The target is a phosphotyrosine protein phosphatase I domain-containing protein from Candidatus Cloacimonas sp.

Target sequence: MKKVLIICTGNSCRSIMAEAIINHFLKKQWQAFSAGTHPSHVHPYAIKALQELGTEVQGLRSKSISEFWDSEDLDLVVTVCDSAKENCPIFHKPIPRVHMSFEDPVRYGALDFEEAMQGFRKVRADIVARLLPMLQAYEH

Starting nanobody, numbered sequentially along the chain: EVQLVESGGGLVQAGGSLGLSCSASGLTSSILQTGWYRQAPGKQREFVARIFLDGDTDYADTVKGRFTISRDNAKNTVYLQMNSLKPEDTAVYYCSSLSFFADHYWGQGTLVTVSS

All structures and effects on binding described here are computed predictions, and none has been measured.

## F100M in CDR3

Could F100M weaken the interaction with the target? Unlikely; it is predicted to strengthen it. The binder's F100 rests against V128 and A129 on a target helix. Methionine keeps both contacts and also reaches A125, while the binder's L32 picks up the target's L53. A flexible, nonpolar chain may follow this surface of small side chains better than a rigid ring does. This design becomes the running best.

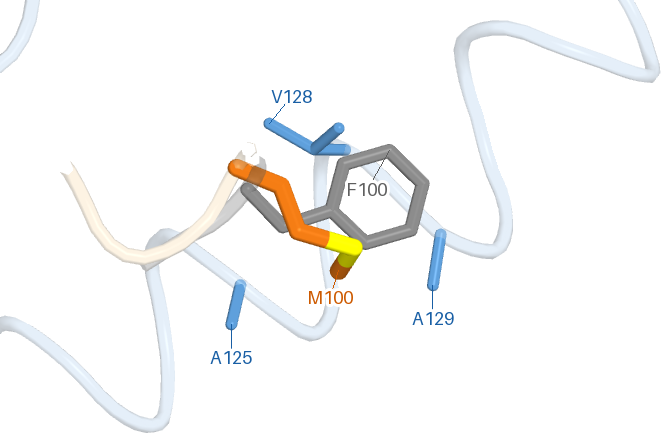
F100M beside target A125, V128 and A129, with the old side chain in gray, the new one in orange and target residues in blue. The close-ups each come from a single predicted structure, whose polar contacts are dashed; only those that persist from model to model count as bonds in the text.

## L32N in CDR1

What is the expected affinity change for L32N? A large decrease. In the running best, the binder's L32 lies against the target's F25 and L53, both hydrophobic. With asparagine, the complex has no reliable predicted arrangement. Asparagine is close to leucine in size, but its amide needs hydrogen-bond partners that these side chains cannot offer. Leucine stays.

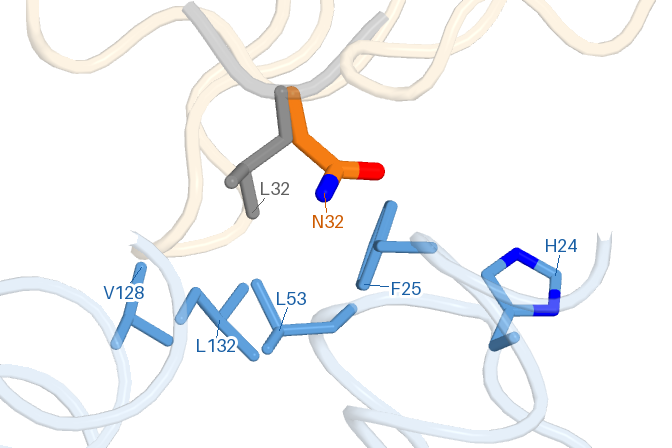
L32N laid onto the earlier design's pose, with target H24, F25, L53, V128 and L132.

## L53I in CDR2

Does the binder's L53I replacement enhance affinity, reduce it or leave it alone? It is predicted to enhance it. Leucine touches the target's L26, L132 and Q136, whereas isoleucine keeps only L26. The binder's F52 gains contact with target F25, and its D54 loses a backbone hydrogen bond to that same residue. Isoleucine branches closer to the backbone and may seat the loop differently, but the contacts do not clearly explain the gain. L53I joins the running best.

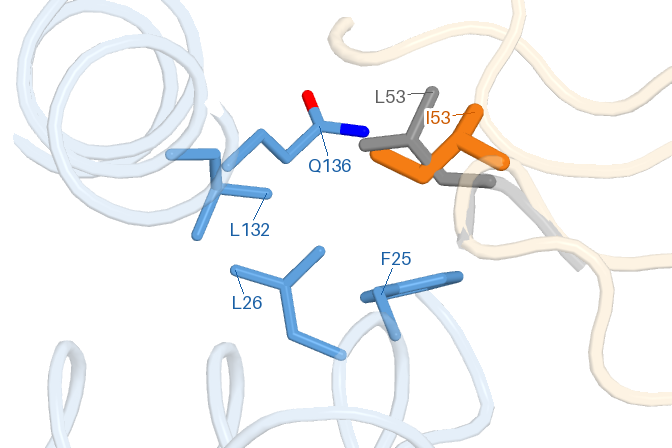
The binder's L53I replacement, with target F25, L26, L132 and Q136.

## F101Y in CDR3

Is the F101Y design a stronger binder? No, it is predicted to bind about as well. Both rings sit against the target's A125. Tyrosine adds only a hydroxyl group, which seems to bring neither a useful partner nor a clash. The running best keeps F101.

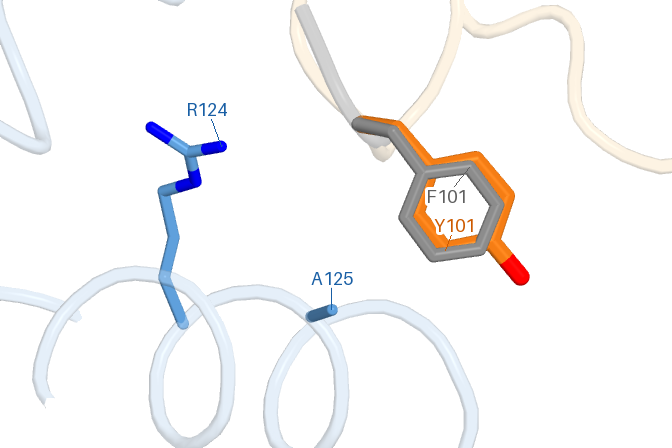
F101Y near target R124 and A125.

## L32G in CDR1

Does the L32G design hold on to the target more tightly? Seemingly not; its predicted grip loosens greatly. The binder's L32 now contacts target F25 and V128, and without its side chain the nanobody finds no convincing placement. Glycine probably leaves this hydrophobic patch uncovered, and it may also make the loop floppier. Together with L32N, this suggests that the position needs nonpolar bulk. L32 is retained.

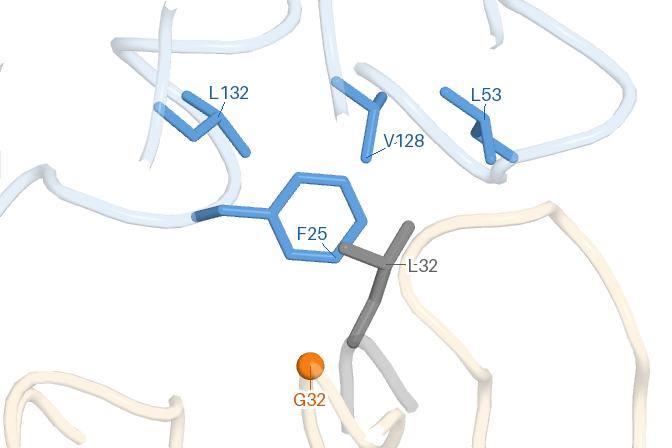
L32G with target F25, L53, V128 and L132.

## D54K, L98S and F101V in CDR2 and CDR3

Which direction does affinity move with D54K, L98S and F101V together? Sharply downward in the prediction, with no dependable binding pose. Beforehand, the binder's D54 touches target L26 and K28 and hydrogen-bonds to the backbone of K27 and K28. Its L98 covers target F25 and L53, and its F101 meets A125.

The replacements put a positive charge near the target's lysines and shrink two hydrophobic side chains. Any of these could hurt, and this design cannot separate them. None is kept.

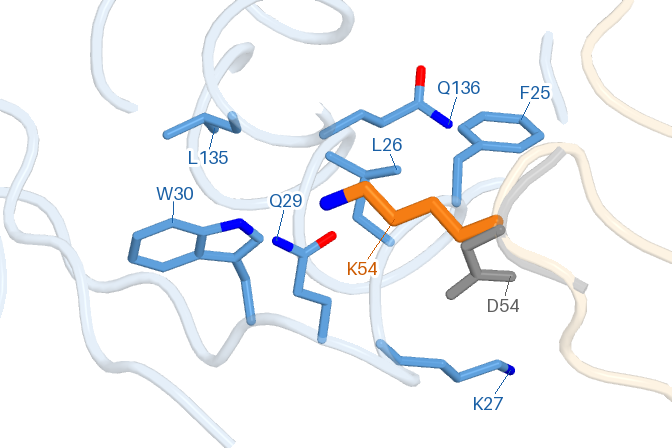
D54K laid onto the earlier design's pose, with target F25, L26, K27, Q29, W30, L135 and Q136.

## F101L in CDR3

Could F101L weaken the interaction with the target? Yes, the prediction is that it does. Phenylalanine sits against target A125, while leucine only grazes R124 and A125. Elsewhere, the binder's F52 gains target K27 and its I53 loses target L26. Since tyrosine is tolerated here and leucine does worse, the reach and flat face of an aromatic ring seem to matter. F101 remains.

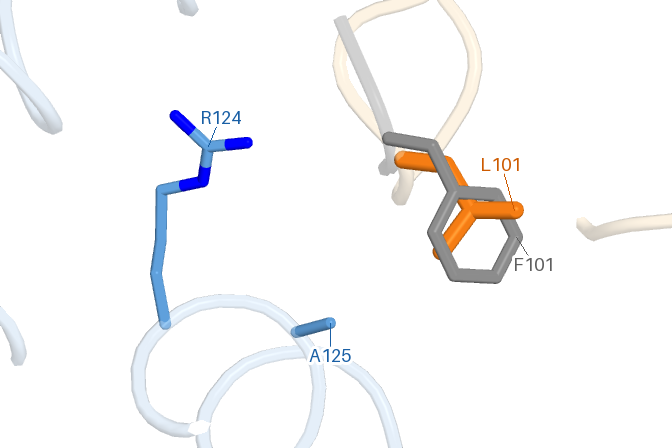
F101L near target R124 and A125.

## F52Y in CDR2

What is the expected affinity change for F52Y? None to speak of. The binder's F52 lies against H24 and F25 on a target helix, and tyrosine does the same. The ring appears to do the work, with room to spare for a hydroxyl. The running best keeps phenylalanine.

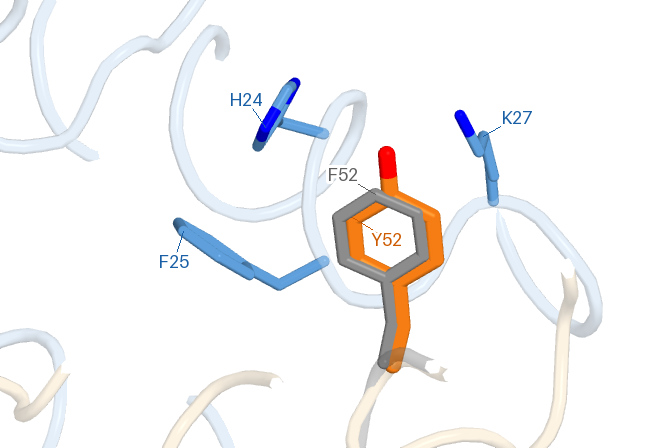
F52Y with target H24, F25 and K27.

## S99G in CDR3

Is S99G affinity-enhancing, affinity-reducing or neutral? Neutral, according to the prediction. The binder's S99 makes only a glancing contact with the target's L53, and so does glycine. The serine side chain apparently contributes little to the interface, so removing it costs little. The running best is unchanged.

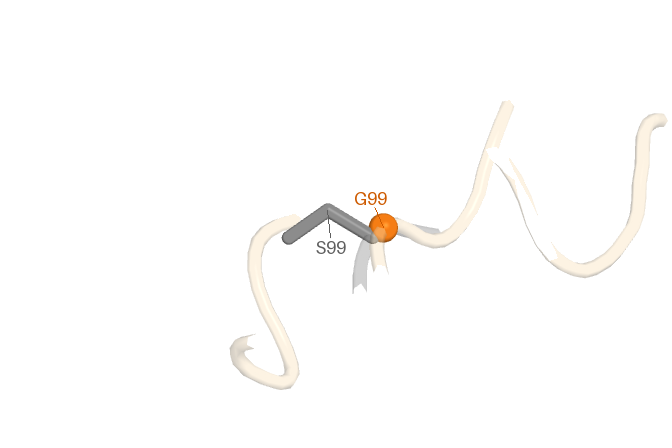
S99G, with no target residue close enough to be drawn.

## S99M in CDR3

Is the S99M design a stronger binder? No, it is predicted to be weaker. Despite its length, methionine only brushes the target's L53, just as serine does. The binder's I53 also loses target L26, while its F52 gains K27. The extra bulk buys no real contact and may disturb CDR3, whose neighboring residues do meet the target. Serine stays.

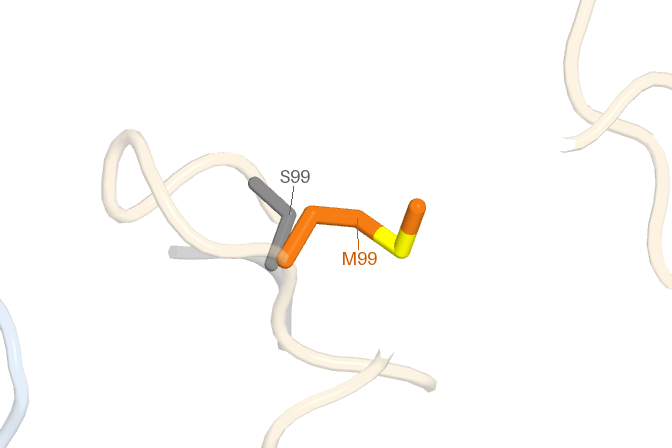
S99M, with no target residue near enough to appear.

## D54G in CDR2

Does the D54G design hold on to the target more tightly? Seemingly yes, as modelled. The binder's D54 touches L26 and K28 in a target loop and hydrogen-bonds to the backbone of K27 and K28. Glycine gives all this up and forms a backbone-to-backbone hydrogen bond with target F25, a bond the starting design also has. The binder's F52 gains target K27, and its I53 loses L26.

Glycine can adopt backbone angles that other residues find costly, which may let CDR2 settle more comfortably against the target. D54G is carried into the running best.

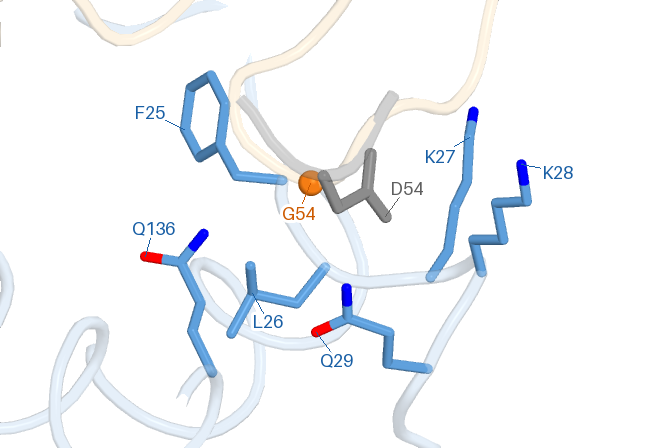
D54G with target F25, L26, K27, K28, Q29 and Q136.

## G54N, D56K and L98F in CDR2 and CDR3

Which direction does affinity move with G54N, D56K and L98F? Far downward, as computed, and the nanobody no longer docks convincingly. In the running best, the binder's G54 bonds to the backbone of target F25, D56 forms a salt bridge with target K27, and L98 contacts target F25 and L53.

Asparagine may restrict the CDR2 backbone, lysine puts like charges together, and phenylalanine may crowd the space that leucine fills. The loss cannot be assigned to any one of them, and all are dropped.

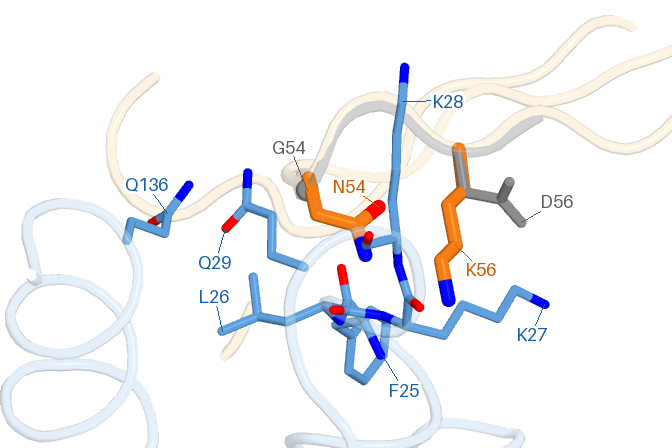
G54N and D56K laid onto the earlier design's pose, with target F25, L26, K27, K28, Q29 and Q136.

## S99I in CDR3

Could S99I weaken the interaction with the target? Yes, it is expected to weaken it severely. The binder's serine hardly reaches target L53, yet isoleucine leaves no trustworthy pose, so lost contact is a poor explanation. With glycine neutral and methionine worse, a plausible reading is that CDR3 needs a small residue here to hold its shape, and that bulk next to the backbone is especially disruptive. S99 is kept.

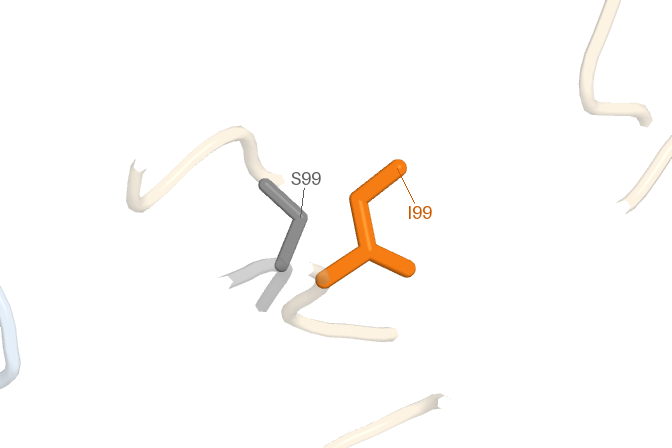
S99I, with no target residue within drawing range.

## L32K in CDR1

What is the expected affinity change for L32K? A steep decrease. The binder's L32 nestles among target F25, L53 and V128, and lysine leaves the binding arrangement unresolved. Although lysine has a nonpolar stem, its charged tip would be costly to bury among these residues. Like asparagine and glycine, it seems unable to supply the hydrophobic fit of leucine, which stays.

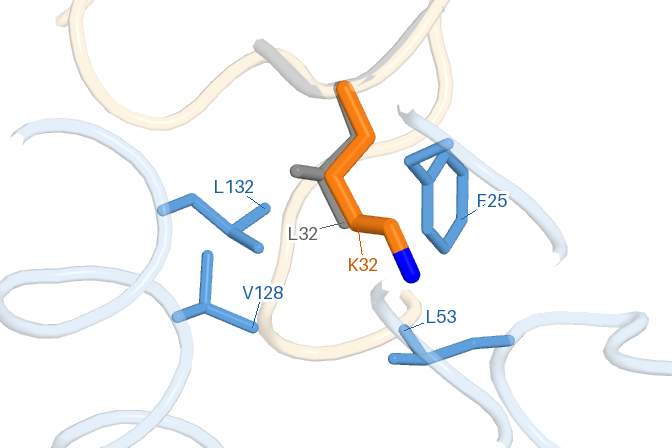
L32K laid onto the earlier design's pose, with target F25, L53, V128 and L132.

## G54V in CDR2

Does G54V enhance affinity, reduce it or make no difference? It is predicted to reduce it greatly. The binder's G54 hydrogen-bonds to the backbone of target F25, and with valine no credible complex emerges. Aspartate is accommodated here earlier, so a side chain is not ruled out as such. Valine, however, branches right beside the backbone and cannot make aspartate's side-chain hydrogen bonds, which may suit this spot poorly. Glycine remains.

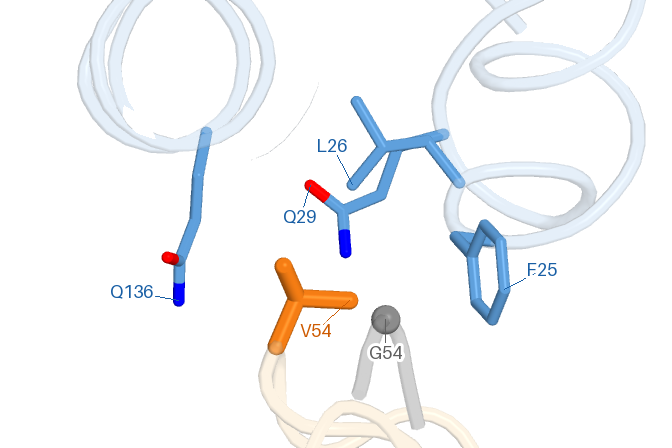
G54V with target F25, L26, Q29 and Q136.

## S30T, F52Y and D56G in CDR1 and CDR2

Is the design with S30T, F52Y and D56G a stronger binder? Yes, it is predicted to be stronger. Binder position 30 has no consistent target contact as either serine or threonine. Y52 keeps phenylalanine's contacts with target H24, F25 and K27. G56 gives up aspartate's contact and salt bridge with K27 and only skims K28, while the binder's M100 regains contact with target A125.

The salt bridge from position 56 is evidently dispensable in this combination, perhaps because exposed charge pairs gain little in water. F52Y alone is neutral in an earlier design, but the contacts do not reveal which replacement helps here. All three enter the running best.

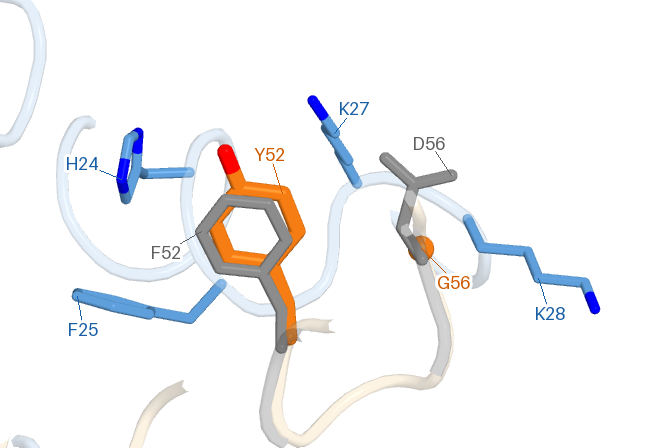
F52Y and D56G with target H24, F25, K27 and K28.

## I53W in CDR2

Does the I53W design hold on to the target more tightly? Seemingly not; its predicted grip stays similar. The binder's I53 touches target F25, and its backbone hydrogen-bonds to Q136. Tryptophan trades these for contacts with target L26, L132, P133 and Q136. The binder's Q33 also gains a hydrogen bond to target H24, and the backbone of G54 gains one to Q29. There is room for a large ring, but its broader contact may only offset what is lost. Isoleucine is retained.

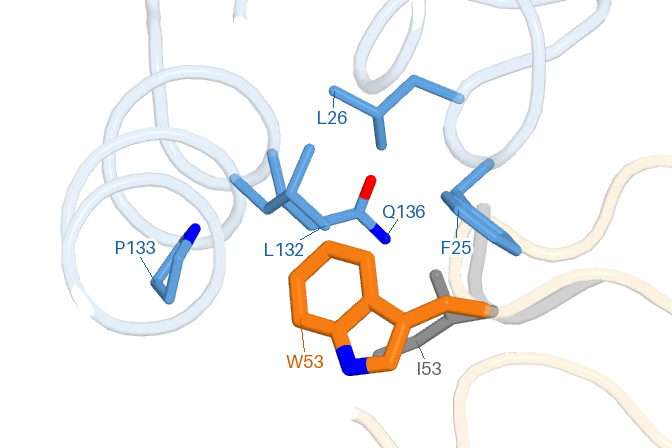
I53W with target F25, L26, L132, P133 and Q136.

## What this target wants

The best design overall carries S30T, F52Y, L53I, D54G, D56G and F100M. It is predicted to bind far better than the starting nanobody, with a confidently modelled interface.

Final sequence: EVQLVESGGGLVQAGGSLGLSCSASGLTSTILQTGWYRQAPGKQREFVARIYIGGGTDYADTVKGRFTISRDNAKNTVYLQMNSLKPEDTAVYYCSSLSMFADHYWGQGTLVTVSS

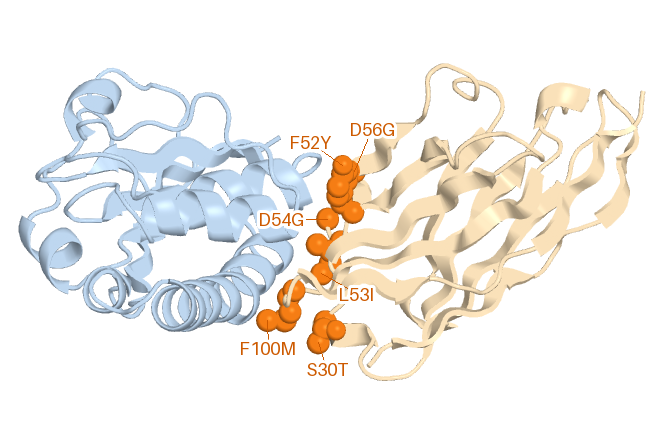
The whole final complex, with the target in pale blue, the binder in pale orange and side chains that differ from the start as orange spheres.

The predictions favor a hydrophobic interface centered on the target's F25, which the binder's L32, Y52, I53 and L98 all touch. Leucine at binder position 32, which also reaches target L53 and V128, is the clearest requirement. L98 is worth keeping too, although it is only ever replaced alongside other residues.

In CDR2, they favor an aromatic ring at 52 against target H24, F25 and K27, isoleucine or tryptophan at 53, and glycine at 54 with its backbone bonded to target F25. Position 56 can be glycine in the final combination, where the binder's D58 forms a salt bridge with target K27. In CDR3, they favor methionine at 100 along target A125, V128 and A129, phenylalanine or tyrosine at 101, and serine or glycine at 99. The binder's A102 touches target E52 but is untested.

The predictions argue against polar, charged or missing side chains at binder position 32, valine at 54, bulky residues at 99 and leucine at 101. Lysines facing the target's K27 and K28 also look risky, though that evidence comes only from combined replacements.